# Reading mutations in a minibinder for a Virgibacillus tautomerase

The target is a tautomerase family protein from Virgibacillus, or possibly one domain of it, and the binder is a 90-residue helical miniprotein.

Target sequence: MPLVKIDLIKGKKPEEIKQIMDVTHHVLLKTFQVPEGDRYQIVTQHEPYEMILEDTGLGFSRSSNVLLFTVISTQRTDKMKQDFYRILTDKLKSECQIDSKDVMITFVTNGAGEWSFGFGKAQFLTGDL

Starting binder: SKMTKKELEERVKKLAFMFQHMYGADLAKKLEKVALKLVKEGKYSKKSAEEGAKEVKSMLDEEELRAFAPPVVLFFKLLLRIFEKYAASQ

Predicted structure:
Amino acid sequence: MPLVKIDLIKGKKPEEIKQIMDVTHHVLLKTFQVPEGDRYQIVTQHEPYEMILEDTGLGFSRSSNVLLFTVISTQRTDKMKQDFYRILTDKLKSECQIDSKDVMITFVTNGAGEWSFGFGKAQFLTGDL
Amino acid sequence: SKMTKKELEERVKKLAFMFQHMYGADLAKKLEKVALKLVKEGKYSKKSAEEGAKEVKSMLDEEELRAFAPPVVLFFKLLLRIFEKYAASQ
């Protein structure tokens, strides 16, 4: 775990989406220090009218390259989260040509008991990994 | 069947690895180090687990402690269950 949901506007080629997903995974491994095999990503592509992401008064306009990252995870420190936001935004700009104004991230904290990876079990509560 | 001390150590390492998934490698390494020290010293009591939790907390700065104090307590509660299974198998 964590689970990363990526909402974006239709128009990108599969390889562009794959690069966004790869960059995101690599930054997550570095900043959240999870085992290499912890990759859980879902991309949803939307018509432009289906995504409305304003600026919270910061004074900018988003483009059709806007990305929303919803990261669902057990607890992380504020430093880990801040490093994730900063490094992901920097890497998306350098490797995927996504402007920082087009990257919105929200973090949803849950607990060990909120995960079932299969077999109807809560593996973090039972120790069945 | 009788659990060996090697099997006990393997269960402790798996528990620490589970916590790496949840909280990252740095915390998991601290948890593992203290837990394996308890195993080496033969300290399997509830009091020893509580002392282990305090020891790990002492390795954390204020920000880490705010985030990870409950996870540390959970780890040592689960560790105590492993210790109880080990003792029951002897």

The site on the target includes Met1, a stretch from Phe32 to Asp38, the segment from Thr74 to Met80, Ala112, and the C-terminal region around Phe124.

Nothing here has been tested at the bench: all structures and effects on binding are predictions. Mutations are always in the binder, and each design is compared with the parent sequence, the best one so far.

## 1. Tyr23Ser

Problem: Binder Tyr23, at the end of helix 1, rests against target Thr74 and Gln75. What does Tyr23Ser do?

Solution: Predicted binding is greatly reduced, and the binder can no longer be placed reliably on the target. Serine is probably too small to fill the space the ring leaves.

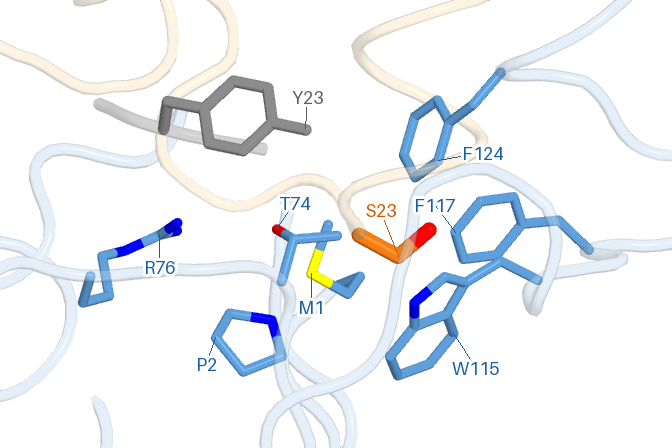
Tyr23Ser is overlaid on the parent's pose near target Thr74, Arg76 and Phe124, with the old side chain gray, the new one orange and target residues blue. These views use one predicted model apiece and draw its polar contacts as dashes; the discussion ignores those that don't recur across predictions.

## 2. Glu63Phe

Problem: Binder Glu63, in helix 4, contacts target Thr77 and Lys79 and hydrogen-bonds to the backbone of Asp78 and Lys79, despite sharing Asp78's negative charge. How does Glu63Phe fare?

Solution: Predicted binding is reduced. Phenylalanine only grazes Thr77 and cannot make those hydrogen bonds, which seem to matter more than relieving the charge repulsion.

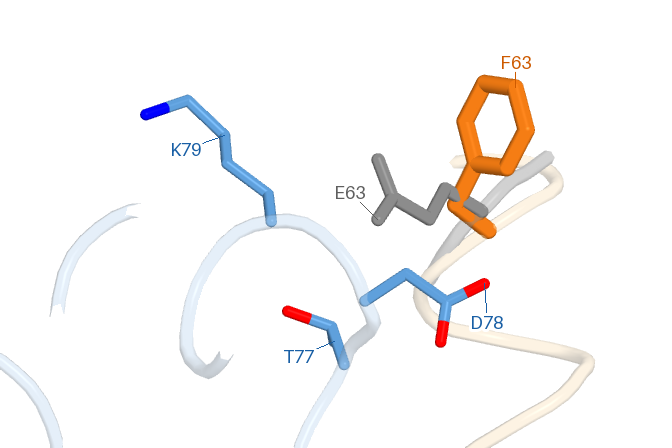
Glu63Phe is shown with target Thr77, Asp78 and Lys79.

## 3. Gln20Leu

Problem: Binder Gln20, in helix 1, hydrogen-bonds to the backbone of target Gln33 and leans on Pro35. What follows from Gln20Leu?

Solution: The mutation reduces predicted binding and leaves the binder's position uncertain. Leucine has no amide, so the likely cost is a polar anchor to the target loop.

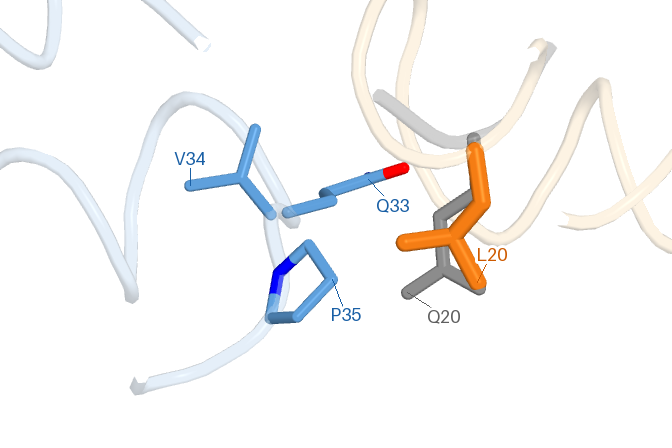
Gln20Leu appears beside target Gln33, Val34 and Pro35.

## 4. Glu63Lys and Ala67Gln

Problem: Binder Glu63 bonds to the target backbone at Asp78 and Lys79, and Ala67, a turn along helix 4, touches target Thr77. What do Glu63Lys and Ala67Gln do together?

Solution: Predicted binding is reduced. Gln67 contacts target Gln75 and Thr77 and hydrogen-bonds to Asp78, and binder Phe68 reaches Gln75, but Lys63 finds no lasting partner. Losing the carboxylate may outweigh the gains, though the two effects cannot be separated.

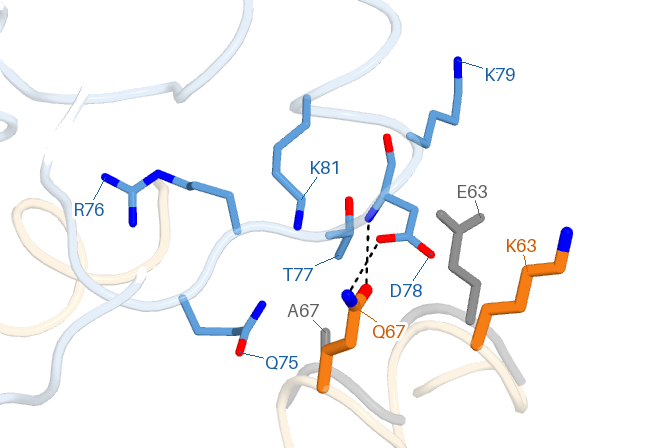
Ala67Gln and Glu63Lys are shown with target Gln75 through Lys79, and Lys81.

## 5. Glu63Asp

Problem: Binder Glu63 lies against target Thr77 and Lys79 and bonds to the backbone at the start of a target helix. What is the effect of Glu63Asp?

Solution: Predicted binding is improved, and this design becomes the parent sequence. Asp63 keeps both backbone hydrogen bonds and nestles against Thr77 and Asp78, although the like charges remain close and binder Tyr23 loses target Gln75. Exposed backbone NH groups at the start of a helix suit a carboxylate, and the shorter side chain may hold it there with less loss of flexibility.

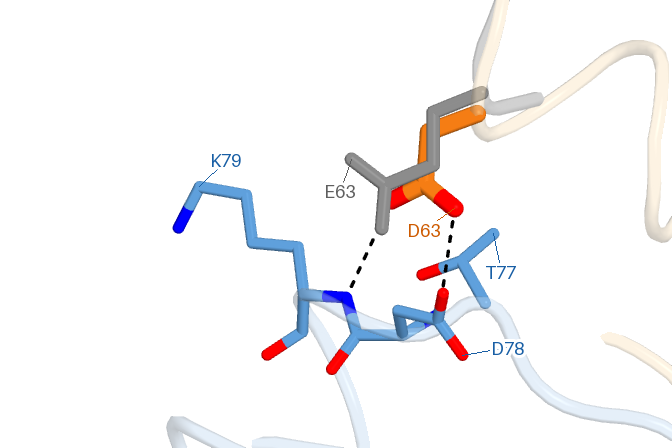
Glu63Asp is drawn with target Thr77, Asp78 and Lys79.

## 6. Ala25Leu and Leu78Gln

Problem: Binder Ala25, in helix 2, hydrogen-bonds through its backbone to target Gln33, while binder Leu78, in helix 4, has no persistent target contact. How do Ala25Leu and Leu78Gln fare?

Solution: The pair improves predicted binding, and both mutations join the parent sequence. Leu25 lies against Gln33 and keeps one backbone hydrogen bond to it. Gln78 brushes target Phe124 and Leu125, and binder Tyr23 regains target Gln75. The added packing may help, but neither mutation can be credited alone.

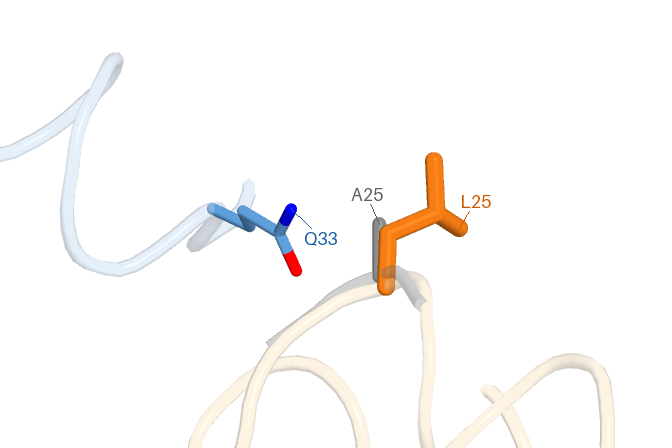
Ala25Leu is shown next to target Gln33.

## 7. Tyr23Phe

Problem: Binder Tyr23 again touches both target Thr74 and Gln75. What happens when Tyr23Phe removes its hydroxyl?

Solution: Predicted binding is reduced. Phe23 holds on to Gln75 but loses Thr74. Given the larger loss with serine, the ring probably does much of the work, with the hydroxyl completing the fit.

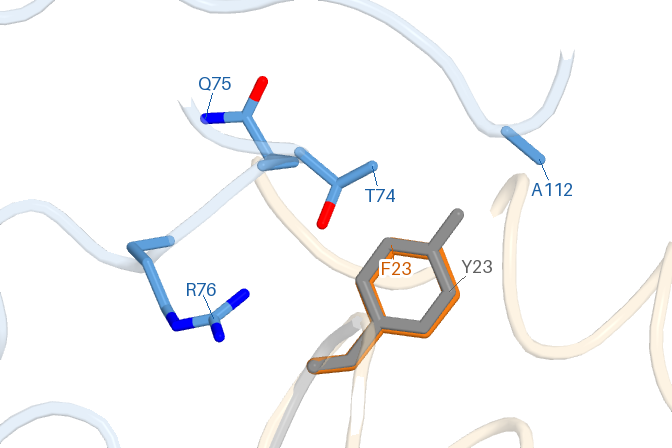
Tyr23Phe appears with target Thr74, Gln75, Arg76 and Ala112.

## 8. Gly24Asn

Problem: Binder Gly24, between helices 1 and 2, lightly touches target Phe32, Gln33 and Arg76. What does Gly24Asn do?

Solution: Predicted binding is sharply reduced, and no dependable pose emerges. The turn may sit too close to the target to admit a side chain, or may need glycine's backbone freedom.

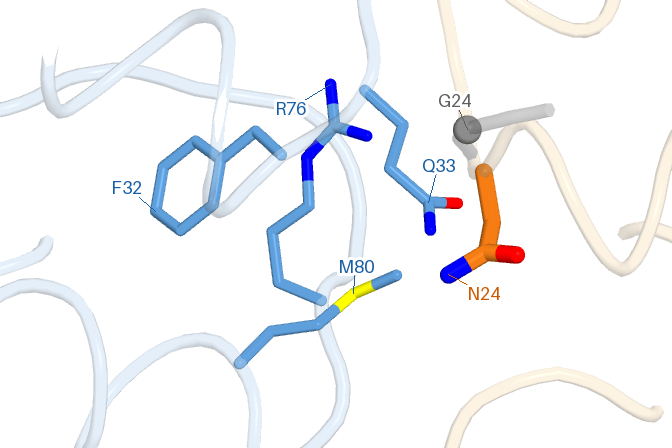
Gly24Asn is overlaid on the parent's pose, with target Phe32, Gln33, Arg76 and Met80.

## 9. Leu25Phe and Asp26Pro

Problem: Binder Leu25 and Asp26 both hydrogen-bond to target Gln33, and Leu25 also rests against it. What comes of Leu25Phe with Asp26Pro?

Solution: Together they reduce predicted binding. Phe25 makes only a backbone-to-backbone bond with Gln33, and Pro26 touches it without hydrogen bonding. Proline has neither a backbone NH nor a polar side chain, a plausible cause, though phenylalanine may contribute.

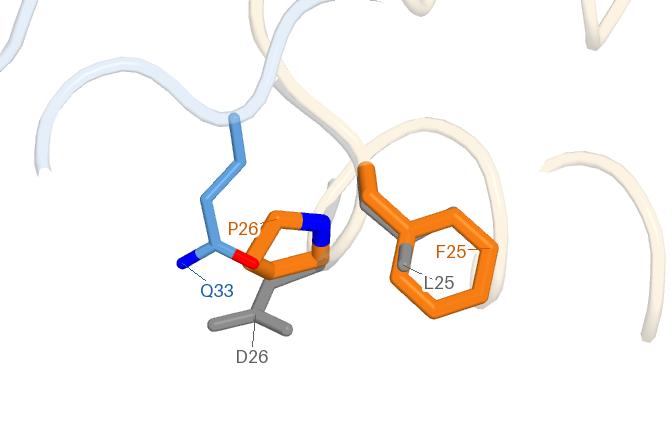
Leu25Phe and Asp26Pro are drawn with target Gln33.

## 10. His21Leu and Met22Phe

Problem: In helix 1, binder His21 contacts target Pro35 and Phe124 and hydrogen-bonds to Asp38. Binder Met22 sits among target Met1, Thr74, Ala112 and Phe124, and both residues make backbone hydrogen bonds to target Arg76. How do His21Leu and Met22Phe fare?

Solution: Predicted binding is reduced. Phe22 keeps methionine's contacts and adds target Phe117, while binder Phe19 and Leu74 reach Phe124. Leu21, however, retains only Pro35, and binder Gln20 loses its bond to target Gln33. The extra hydrophobic contact apparently fails to repay the lost hydrogen bonds, though neither mutation is tried alone.

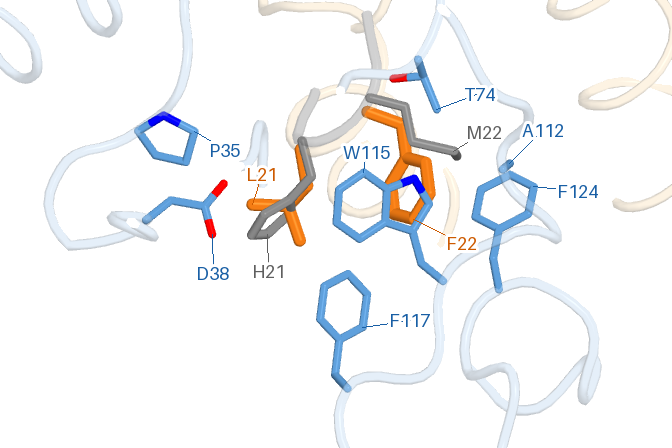
Met22Phe and His21Leu are shown with target residues including Pro35, Asp38, Phe117 and Phe124.

## 11. Leu25Ile

Problem: Binder Leu25 lies against target Gln33 and bonds to it through the backbone. What is the effect of Leu25Ile?

Solution: This design has reduced predicted binding. Ile25 makes the same contacts, but binder Gln20 loses its hydrogen bond to the Gln33 backbone. Branching closer to the main chain may nudge the turn out of position.

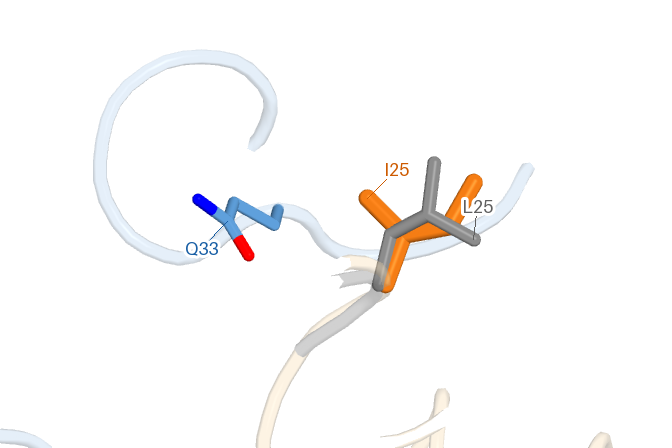
Leu25Ile appears beside target Gln33.

## 12. Leu25Met and Arg66Gln

Problem: Binder Leu25 contacts target Gln33, and binder Arg66, in helix 4, forms a salt bridge with target Asp78. What do Leu25Met and Arg66Gln do?

Solution: Predicted binding is greatly reduced. Met25 keeps only its backbone bond, and Gln66 has no stable partner. Binder Gln20 loses its bond to Gln33 and binder Asp63 stops packing against target Thr77 and Asp78, although binder Ala67 gains target Gln75. Arginine may offset the repulsion between Asp63 and Asp78, but either mutation could contribute to the loss.

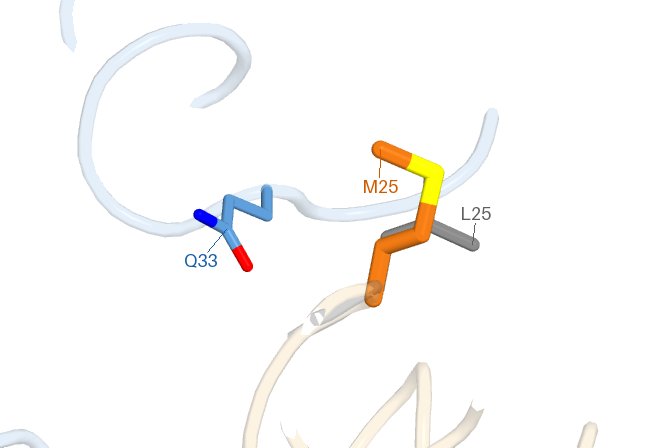
Leu25Met is shown with target Gln33.

## 13. Arg81Val

Problem: Binder Arg81, in helix 4, just grazes target Leu125. What follows from Arg81Val?

Solution: Predicted binding is essentially unchanged, and the parent sequence keeps Arg81. Valine makes no regular target contact, which suggests that the original touch contributes little.

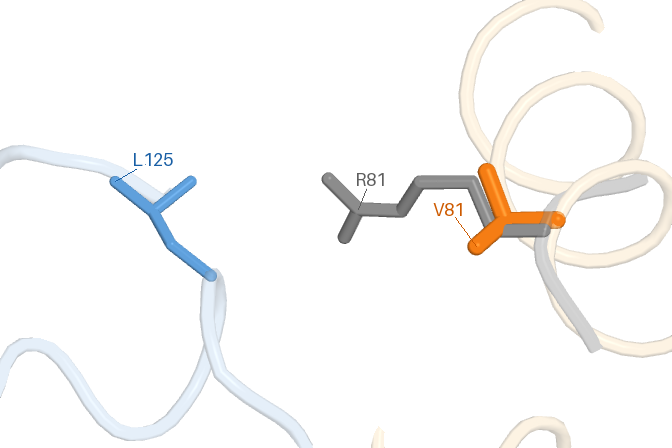
Arg81Val is drawn near target Leu125.

## 14. Phe17Trp and Glu64Arg

Problem: Binder Phe17, in helix 1, rests on target Pro35, and binder Glu64, in helix 4, on target Thr77. How do Phe17Trp and Glu64Arg fare?

Solution: The combination reduces predicted binding by a wide margin. Trp17 keeps Pro35 and adds target Leu129, but Arg64 hardly meets Thr77. Binder Asp63 loses its packing with target Asp78 and both bonds to the target backbone. That lost anchor is a likely cause, though either mutation might dislodge it.

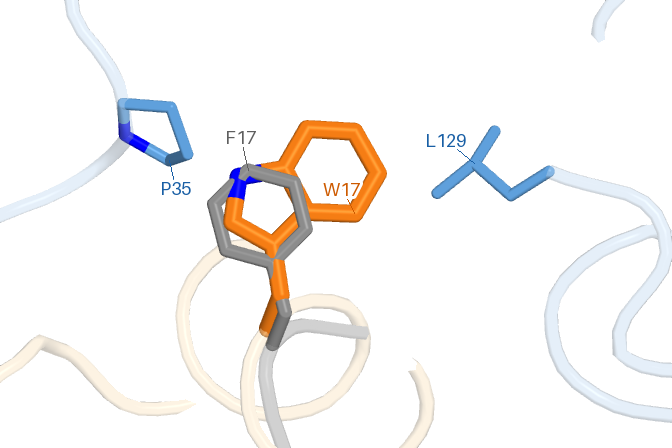
Phe17Trp appears with target Pro35 and Leu129.

## 15. Lys57Leu

Problem: Binder Lys57, in helix 3, makes no sustained contact with the target. What does Lys57Leu do?

Solution: Predicted binding is improved, and Leu57 enters the parent sequence. It also stays clear of the target, so contacts do not explain the gain. An effect on the binder's own fold is possible.

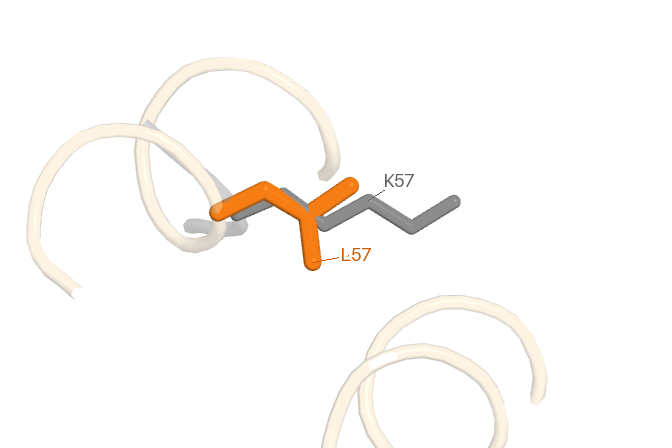
Lys57Leu is shown with no target residue near enough to draw.

## 16. Glu64Asn

Problem: Binder Glu64 lies against target Thr77, next to binder Asp63. What is the effect of Glu64Asn?

Solution: Predicted binding is reduced. Asn64 only skims Thr77, and Asp63 no longer packs against it either. As arginine here also accompanies a loosened Asp63, glutamate's length and charge may help seat this end of helix 4.

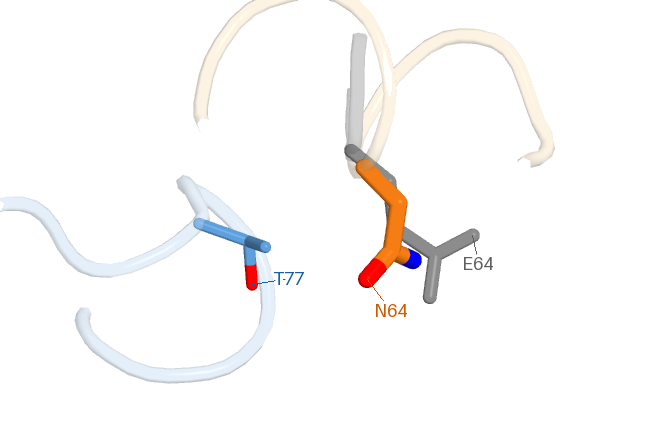
Glu64Asn is drawn with target Thr77.

## The best design overall

Design 15 is the best, carrying Ala25Leu, Lys57Leu, Glu63Asp and Leu78Gln. Its predicted binding is greatly improved over the start, and its interface is modelled with confidence.

Final binder: SKMTKKELEERVKKLAFMFQHMYGLDLAKKLEKVALKLVKEGKYSKKSAEEGAKEVLSMLDEDELRAFAPPVVLFFKQLLRIFEKYAASQ

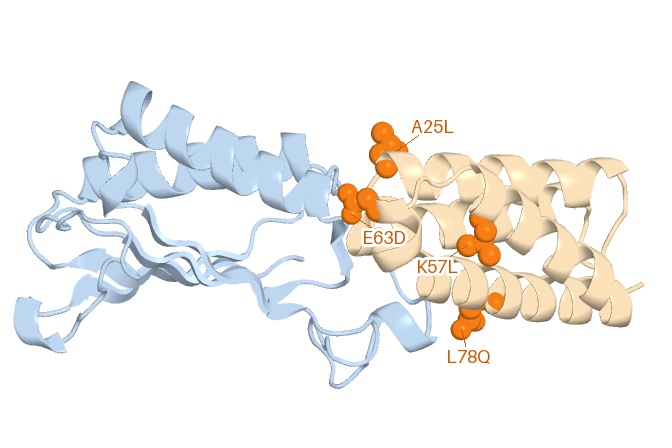
The whole final complex is shown with the target pale blue, the binder pale orange and the side chains that differ from the start as orange spheres.

## What this target wants from a binder

The predictions favor two anchoring regions. The first runs from the end of binder helix 1 into helix 2. It calls for an amide at binder position 20 to reach the target's Gln33 backbone, tyrosine at 23 against target Gln75, and glycine at 24. Binder Leu25 and Asp26 hold Gln33, with leucine preferred to isoleucine. Binder His21 bonds to target Asp38, and binder Met22 supplies hydrophobic bulk beside target Ala112 and Phe124, though these two are only changed together.

The second is binder helix 4 against target Thr77 through Met80. Here the predictions favor a short carboxylate at binder position 63 for the target's Asp78 and Lys79 backbone, and glutamate at 64. The best design also keeps binder Arg66 paired with target Asp78 and binder Phe68 against target Thr77 and Met80. Away from the interface, leucine is favored at 57 for unclear reasons.

The predictions argue against shrinking Tyr23, adding a side chain at Gly24, and trading hydrogen-bonding groups for hydrophobic ones. In these designs, new contacts do not make up for a lost polar anchor at Gln20, His21 or position 63.